# Side-chain changes in a minibinder against a Geoglobus exonuclease

A phenylalanine in a loop, accompanied by two aromatic residues on a nearby helix, marks the binding site on the target, a Geoglobus exonuclease of the DNA polymerase III epsilon subunit family (possibly a single domain). All structures and effects on binding were computed, and none was measured.

Target: MVEGLRDVEFCVIDLETTGLNTKKDEIISFASIPVRDMTIHLDEAFYTLIRPEKFRVDSIKYHGITESDLRDAPTFAEVADRIEEVIDDRVIVGYAVWVDVEFLKNAFKKKLKKKLRVERYVDVAEVEAWLIKKRGSAVTFRLDFESLMKIYRVEGFQRHTALGDAFSTAYVFLKQLSQLEDYSVNVIDLVRIGRRMLF

Starting binder: MKLKEIYDPDMRAVQIRFKSKEAFEEFMKLFEEKVKEKGLEDDEYEVEIKKEKGSKEITAIFSSDSDEILQLVISVYLEVMEKR

Modelled complex:
Amino acid sequence: MVEGLRDVEFCVIDLETTGLNTKKDEIISFASIPVRDMTIHLDEAFYTLIRPEKFRVDSIKYHGITESDLRDAPTFAEVADRIEEVIDDRVIVGYAVWVDVEFLKNAFKKKLKKKLRVERYVDVAEVEAWLIKKRGSAVTFRLDFESLMKIYRVEGFQRHTALGDAFSTAYVFLKQLSQLEDYSVNVIDLVRIGRRMLF
Amino acid sequence: MKLKEIYDPDMRAVQIRFKSKEAFEEFMKLFEEKVKEKGLEDDEYEVEIKKEKGSKEITAIFSSDSDEILQLVISVYLEVMEKR
Repeated sequence: MVEGLRDVEFCVIDLETTGLNTKKDEIISFASIPVRDMTIHLDEAFYTLIRPEKFRVDSIKYHGITESDLRDAPTFAEVADRIEEVIDDRVIVGYAVWVDVEFLKNAFKKKLKKKLRVERYVDVAEVEAWLIKKRGSAVTFRLDFESLMKIYRVEGFQRHTALGDAFSTAYVFLKQLSQLEDYSVNVIDLVRIGRRMLF
Repeated sequence: MKLKEIYDPDMRAVQIRFKSKEAFEEFMKLFEEKVKEKGLEDDEYEVEIKKEKGSKEITAIFSSDSDEILQLVISVYLEVMEKR
């Protein structure tokens, strides 16, 4: 018997990074929010800044995170156990989430010599593309995050922070879960849907 | 999980576990003020309270068909967190 969507632990994540290169850029903040049984568990949200090994002025400009904030932040090694704890045995959810997963895998390998295992992840943009097709419409390009927010009337929570964007993603995903249940989508189906069409 | 006794597939919720009754009451005061400010009605959401025997913790589950109300719960929670 396949696990139903209400029986699964989902972990919605978002990262802020110094750039887009998963091998040379660094994670500077991490947010996670649990979703289970069609419920966002607000008090279980986890957010941390992460001190990079190399400080870059231009990356600060895009995040609203100051150099002073980052100098006071814990290192990746200091928060790694907590990060692993919040994602362990859960289905990871996010926007362009394969990028975030790659950043995390690279950070665990480079800074801790540890292989992070993430077996199941779901991209909310891929889920939306599937839902649009199920309703009989064409999808010709990847939906951006702003479009997803508009579709689900998400006002935004502290935009351009990992925590605020993670909450926006969690709300989008909550609305998607209701629809997926209506189509009798199970966990195996959802993971397949959410991993398609990666560039 | 518990059989098919009661299952509402349309129910969407936001849950907060408060460490004390006082924390819950402070949150509710601010949340209800914001509901009134936005011209929303008390009958547009439900709050289910769960409390384990012997625990000071209060779990509040906010359910609503209104995207505006559920997002307001999230916004108020974030506001309370920022002030700490």

The 84-residue binder began with its first strand paired to target residues M38–L42 and its third helix against target F157, F167 and Y171. Each mutant was built from and compared with the current lead, initially the starting binder. Mutated residues belong to the binder, and their contact partners to the target.

## 1. R12D+V14W+Q71M

R12 lay against L174 and K175, V14 touched L42, and Q71 hydrogen-bonded to the backbone of R153 and E155. Predicted affinity fell sharply with these mutations. No reliable complex emerged, so the cause could not be assigned.

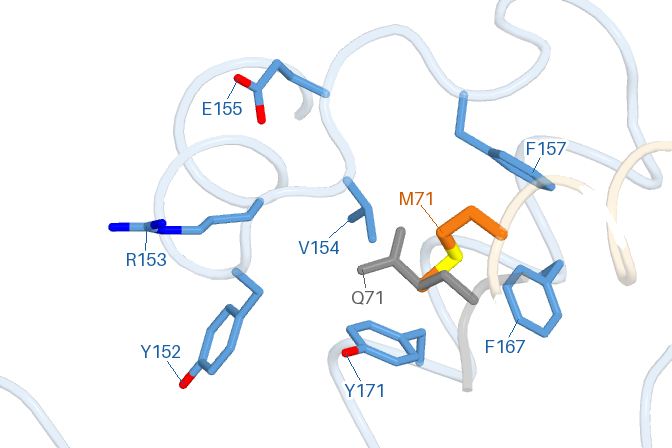
Q71M amid target R153, E155, F157 and Y171, with the old side chain gray, the new one orange and target residues blue. The close-ups each come from a single predicted structure, whose polar contacts are dashed; the discussion ignores those that don't recur across predictions.

## 2. V14R+R17Y+L78W

V14 contacted L42, R17 paired with E44, and L78 rested on F157, L163 and F167. The mutant was predicted to stick far worse than the current lead. Its placement was uncertain, but a charge beside L42, a lost salt bridge or tryptophan's bulk could each have contributed.

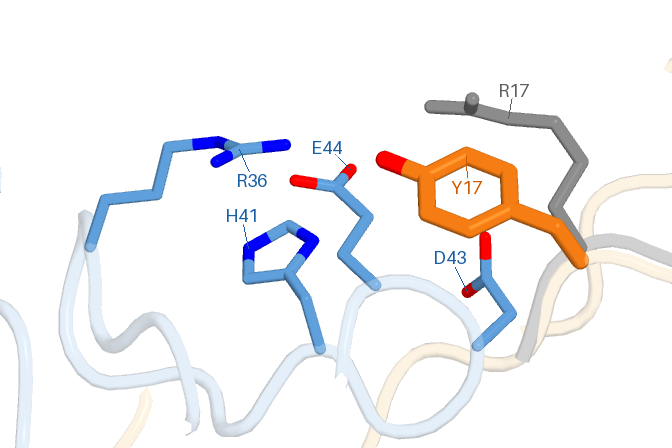
R17Y, overlaid on the lead's pose, near target H41, D43 and E44.

## 3. A13S+Q71D+E82S

A13 touched T39, Q71 bridged the R153–E155 loop and Y171, and E82 hydrogen-bonded to Q158. Modelled binding was reduced. S13 preserved the strand pairing, and S82 lost contact. D71 bonded to Y171 and K175 but left V154 and F157, suggesting that a new salt bridge poorly replaced contact with the loop.

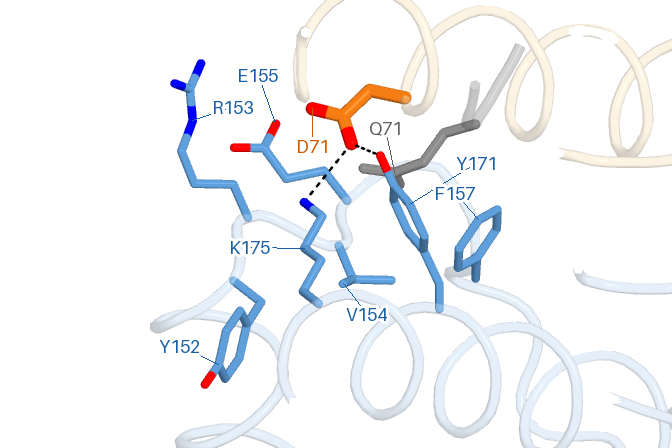
Q71D with target V154, F157, Y171 and K175.

## 4. R17Q+L78M+E82K

R17 engaged D43 and E44, L78 met F157, L163 and F167, and E82 bonded to Q158. Per the model, these mutations probably impaired recognition severely. Without a dependable structure, their effects could not be separated.

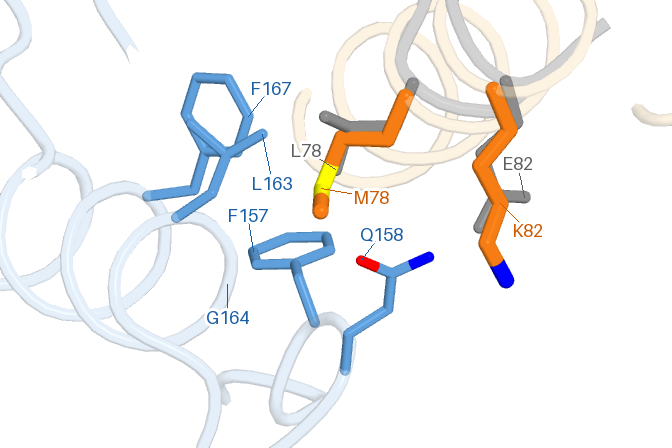
L78M and E82K near target F157, Q158, L163 and F167.

## 5. V14I+L70F+L78V

V14 touched L42, L70 touched Y171, and L78 spanned F157, L163 and F167. The complex was expected to form less readily. I14 and F70 kept the same partners, whereas V78 retained F167 and met Q158 but lost F157 and L163. Valine was probably too short for this patch.

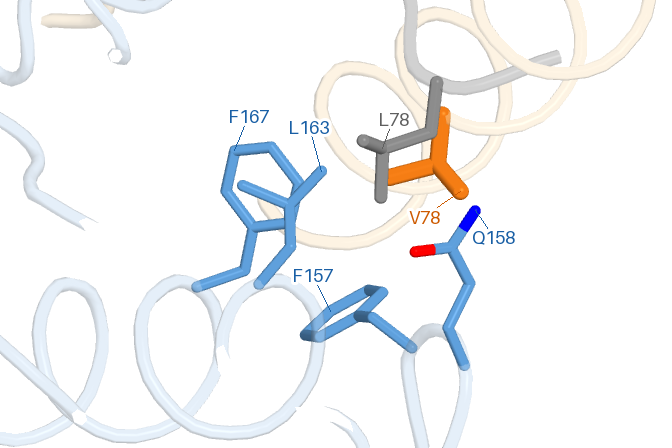
L78V beside target F157, Q158, L163 and F167.

## 6. R12K+Q15H+R17Y

R12 adjoined L174 and K175, Q15 hydrogen-bonded to H41, and R17 paired with E44. Computed affinity decreased greatly, and no credible pose was found. Like mutants 2 and 4, this one lacked R17, hinting that its charge mattered.

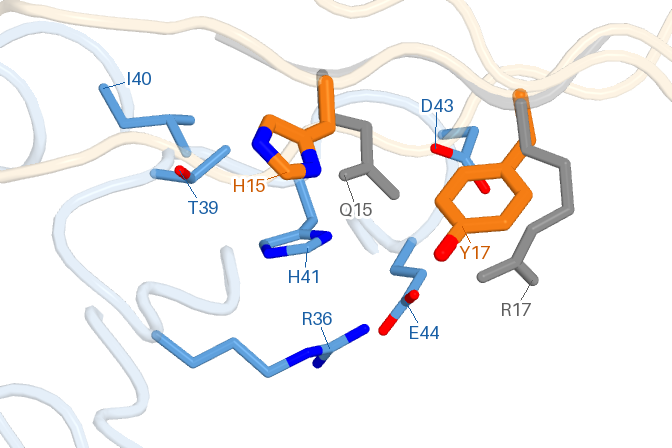
Q15H and R17Y, overlaid on the lead's pose, near target H41, D43 and E44.

## 7. Y7S+Q71L+I74V

Y7 had no stable partner, Q71 bonded to the loop backbone, and I74 contacted L42, F157 and F167. This binder was predicted to stick worse than the current lead. L71 gave up the hydrogen bonds while reaching F167, and V74 kept its partners with less bulk. Binder L78 also lost L163, so looser packing may have contributed.

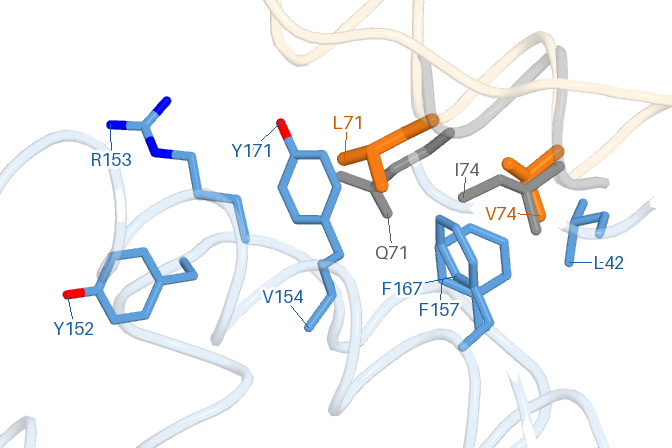
Q71L and I74V among target L42, V154, F157, F167 and Y171.

## 8. M11Q+A13V+I74T

M11 made no lasting contact, A13 touched T39, and I74 sat among L42, F157 and F167. Predicted binding was greatly reduced. The binder could not be placed reliably, although threonine's hydroxyl plausibly suited those nonpolar neighbors poorly.

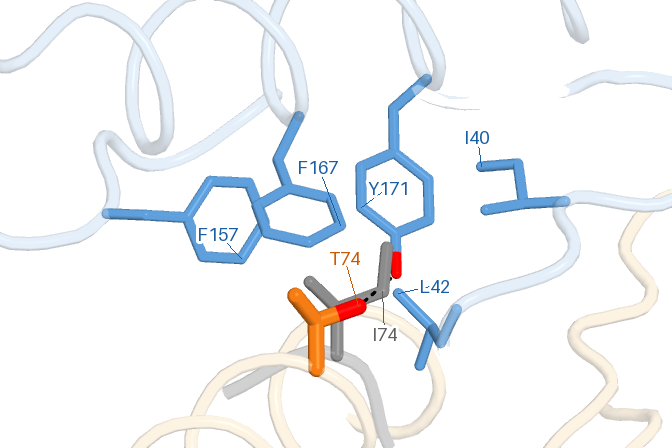
I74T facing target L42, F157 and F167.

## 9. D10S+A13G+I74M

D10 lay near the like-charged D182, A13 touched T39, and I74 met L42, F157 and F167. Per the model, the mutations probably enhanced recognition, and this mutant became the current lead. S10 removed the like-charge pairing, and G13 kept the backbone bonds to M38 and I40. M74 added I40 and Y171 to isoleucine's partners, suggesting that a longer, flexible side chain filled the space more fully.

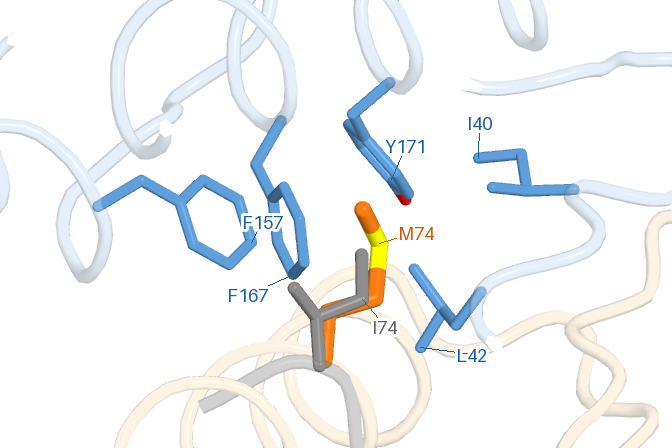
I74M among target I40, L42, F157, F167 and Y171.

## 10. R17Q+Y77G+E79A

R17 now formed its salt bridge with D43, Y77 rested on L42, and E79 had no regular partner. The complex was predicted to form far less readily. Q17 touched D43 without pairing charges, G77 only grazed L42, and binder M74 lost L42. Both electrostatics and packing probably suffered, and glycine may also have weakened the helix.

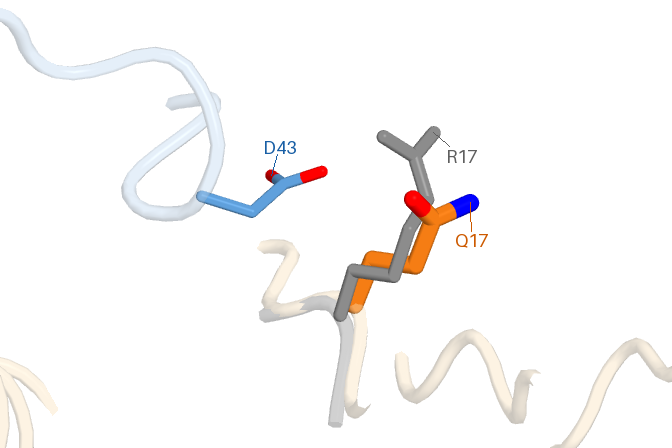
R17Q beside target D43.

## 11. L70F+M74E+E82D

L70 touched Y171, M74 occupied the nonpolar center, and E82 brushed L163. Modelled affinity dropped steeply. F70 and D82 kept their partners, but the binder shifted, and E74 lost I40, L42 and Y171 while bonding to the Q158 backbone. A carboxylate was probably costly in such hydrophobic surroundings.

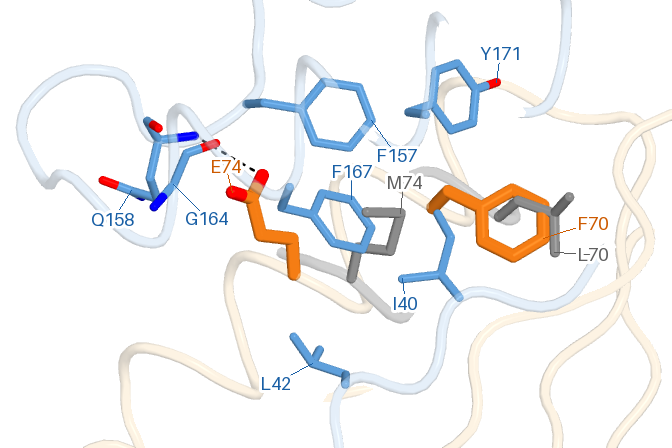
M74E and L70F with target L42, F157, Q158, F167 and Y171.

## 12. S10D+G13A+Q15R

S10 grazed R6, G13 made only backbone bonds, and Q15 hydrogen-bonded to H41. The mutant was predicted to stick about as well as the current lead, which was retained. A13 regained T39, and R15 kept the strand pairing but lost the H41 bond and approached the like-charged R36. Reverting positions 10 and 13 without evident cost pointed to M74 as the source of mutant 9's gain, although Q15R clouded the comparison.

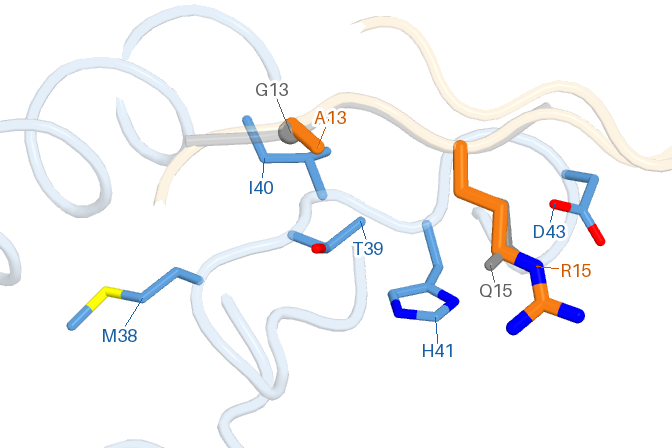
Q15R and G13A along target M38, T39, I40 and H41.

## 13. R12L

R12 lay on L174, close to the positive K175. Computed binding improved, making this the current lead. L12 contacted M38, L174 and S178. This lone mutation probably helped by replacing charge repulsion with nonpolar packing.

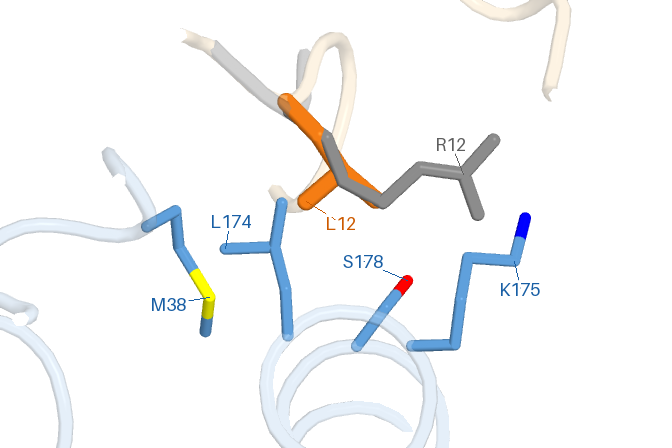
R12L near target M38, L174, K175 and S178.

## 14. I16V+Y45F+L78Y

I16 touched L42, Y45 had no consistent partner, and L78 contacted L163 and F167. According to the model, recognition probably improved, and the mutant was carried forward. V16 kept L42, while F45 stayed out of contact. Y78 added F157 and G164 and hydrogen-bonded to the Q158 backbone. A ring tipped with a hydroxyl seemed well suited to this patch, though its effect was not isolated.

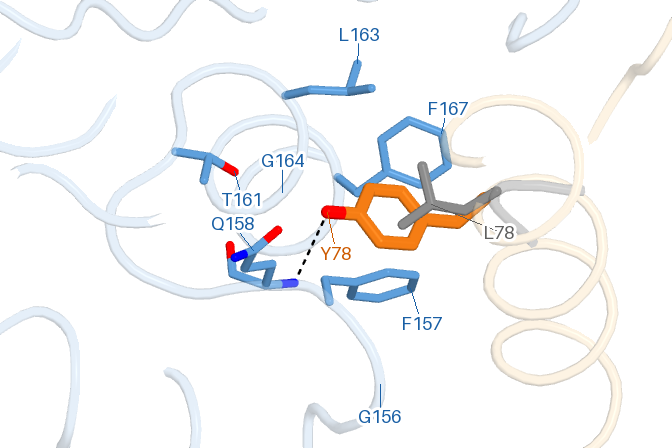
L78Y with target F157, Q158, L163, G164 and F167.

## 15. G13L+V14M+Q71L

G13 paired with M38 and I40, V14 touched L42, and Q71 bonded to the backbone of Y152, R153 and E155. The complex was expected to form much less readily. L13 met T39, M14 extended to I40 and Y171, and L71 lost the loop hydrogen bonds. Binder L12 lost M38, and Q15 lost its bonds to D43, so the larger side chains may have disturbed the strand.

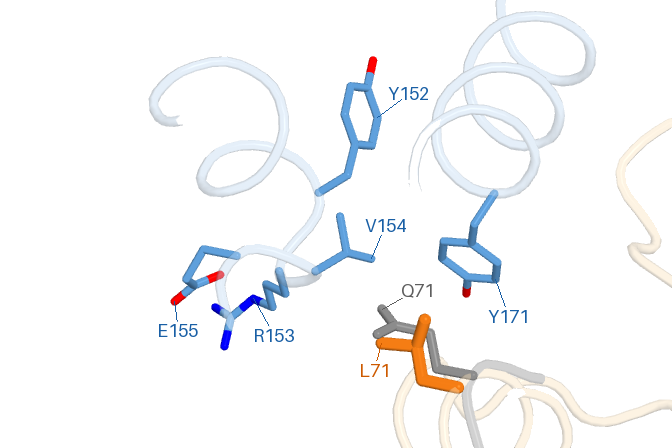
Q71L beside target Y152, R153, V154, E155 and Y171.

## 16. A23E+Q71L+E82Q

A23 had no lasting contact, Q71 bonded to the loop backbone, and E82 grazed Q158. Predicted affinity increased, and this mutant became the current lead. E23 remained uninvolved and Q82 peripheral. L71 packed against V154, F157 and Y171, and binder K38 gained a salt bridge with E155. Nonpolar packing may have offset the lost hydrogen bonds, but mutants 7 and 15 also carried Q71L, so any benefit depended on context or came from the accompanying mutations.

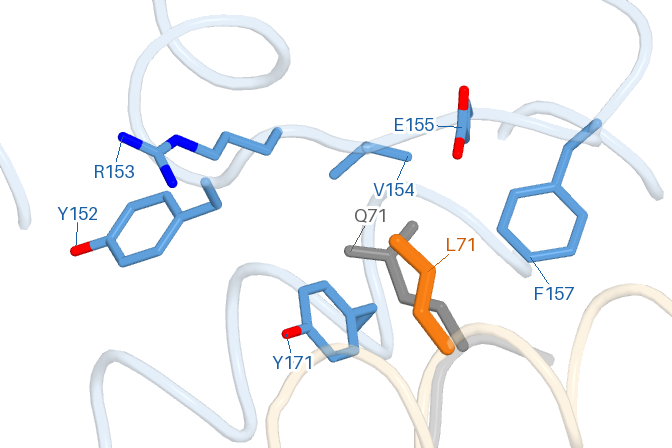
Q71L against target V154, F157 and Y171.

## 17. S75A

S75 rested on F157. The mutant was predicted to stick about as well as the current lead, which stayed unchanged. A75 lightly touched E155, G156 and F157, suggesting that the hydroxyl contributed little.

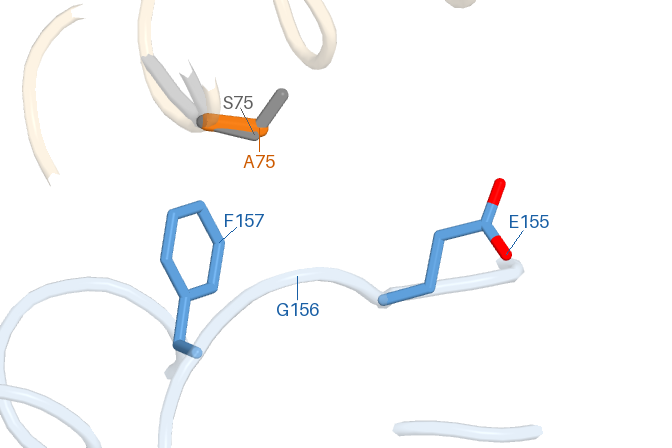
S75A near target E155, G156 and F157.

## Final design and the target's preferences

Mutant 16 was the best design, with a confidently modelled interface and far stronger predicted binding than the starting binder. It carried D10S+R12L+A13G+I16V+A23E+Y45F+Q71L+I74M+L78Y+E82Q.

Final binder: MKLKEIYDPSMLGVQVRFKSKEEFEEFMKLFEEKVKEKGLEDDEFEVEIKKEKGSKEITAIFSSDSDEILLLVMSVYYEVMQKR

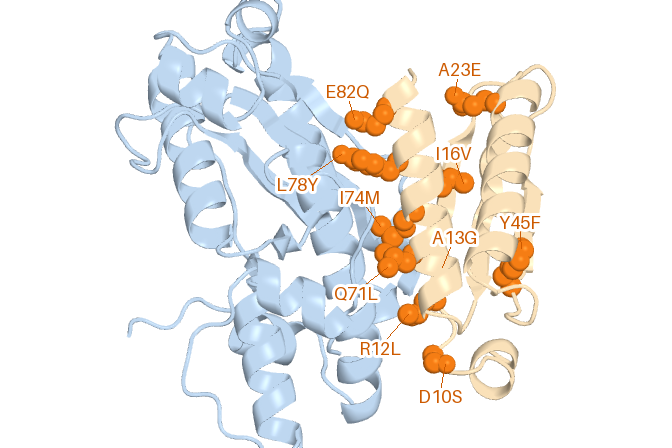
The final complex, with the target pale blue, the binder pale orange and side chains differing from the start as orange spheres.

The predictions favored a binder strand paired with target M38–D43. That strand did best with leucine at 12 against M38 and L174, glycine or alanine at 13, valines at 14 and 16 on L42, and arginine at 17 near D43 and E44. On the helix, they favored methionine at 74 reaching across I40, L42, F157, F167 and Y171, tyrosine at 77 on L42, and tyrosine at 78 packing on F157, L163 and F167 while bonding to the Q158 backbone. Position 71 accepted glutamine or, in one setting, leucine, and position 75 accepted serine or alanine.

The predictions disfavored arginine at 12 beside K175. They also argued against larger residues at 13 and 14, loss of R17, aspartate at 71, polar or shorter residues at 74, glycine at 77 and valine at 78, although each of these was tested only alongside other mutations.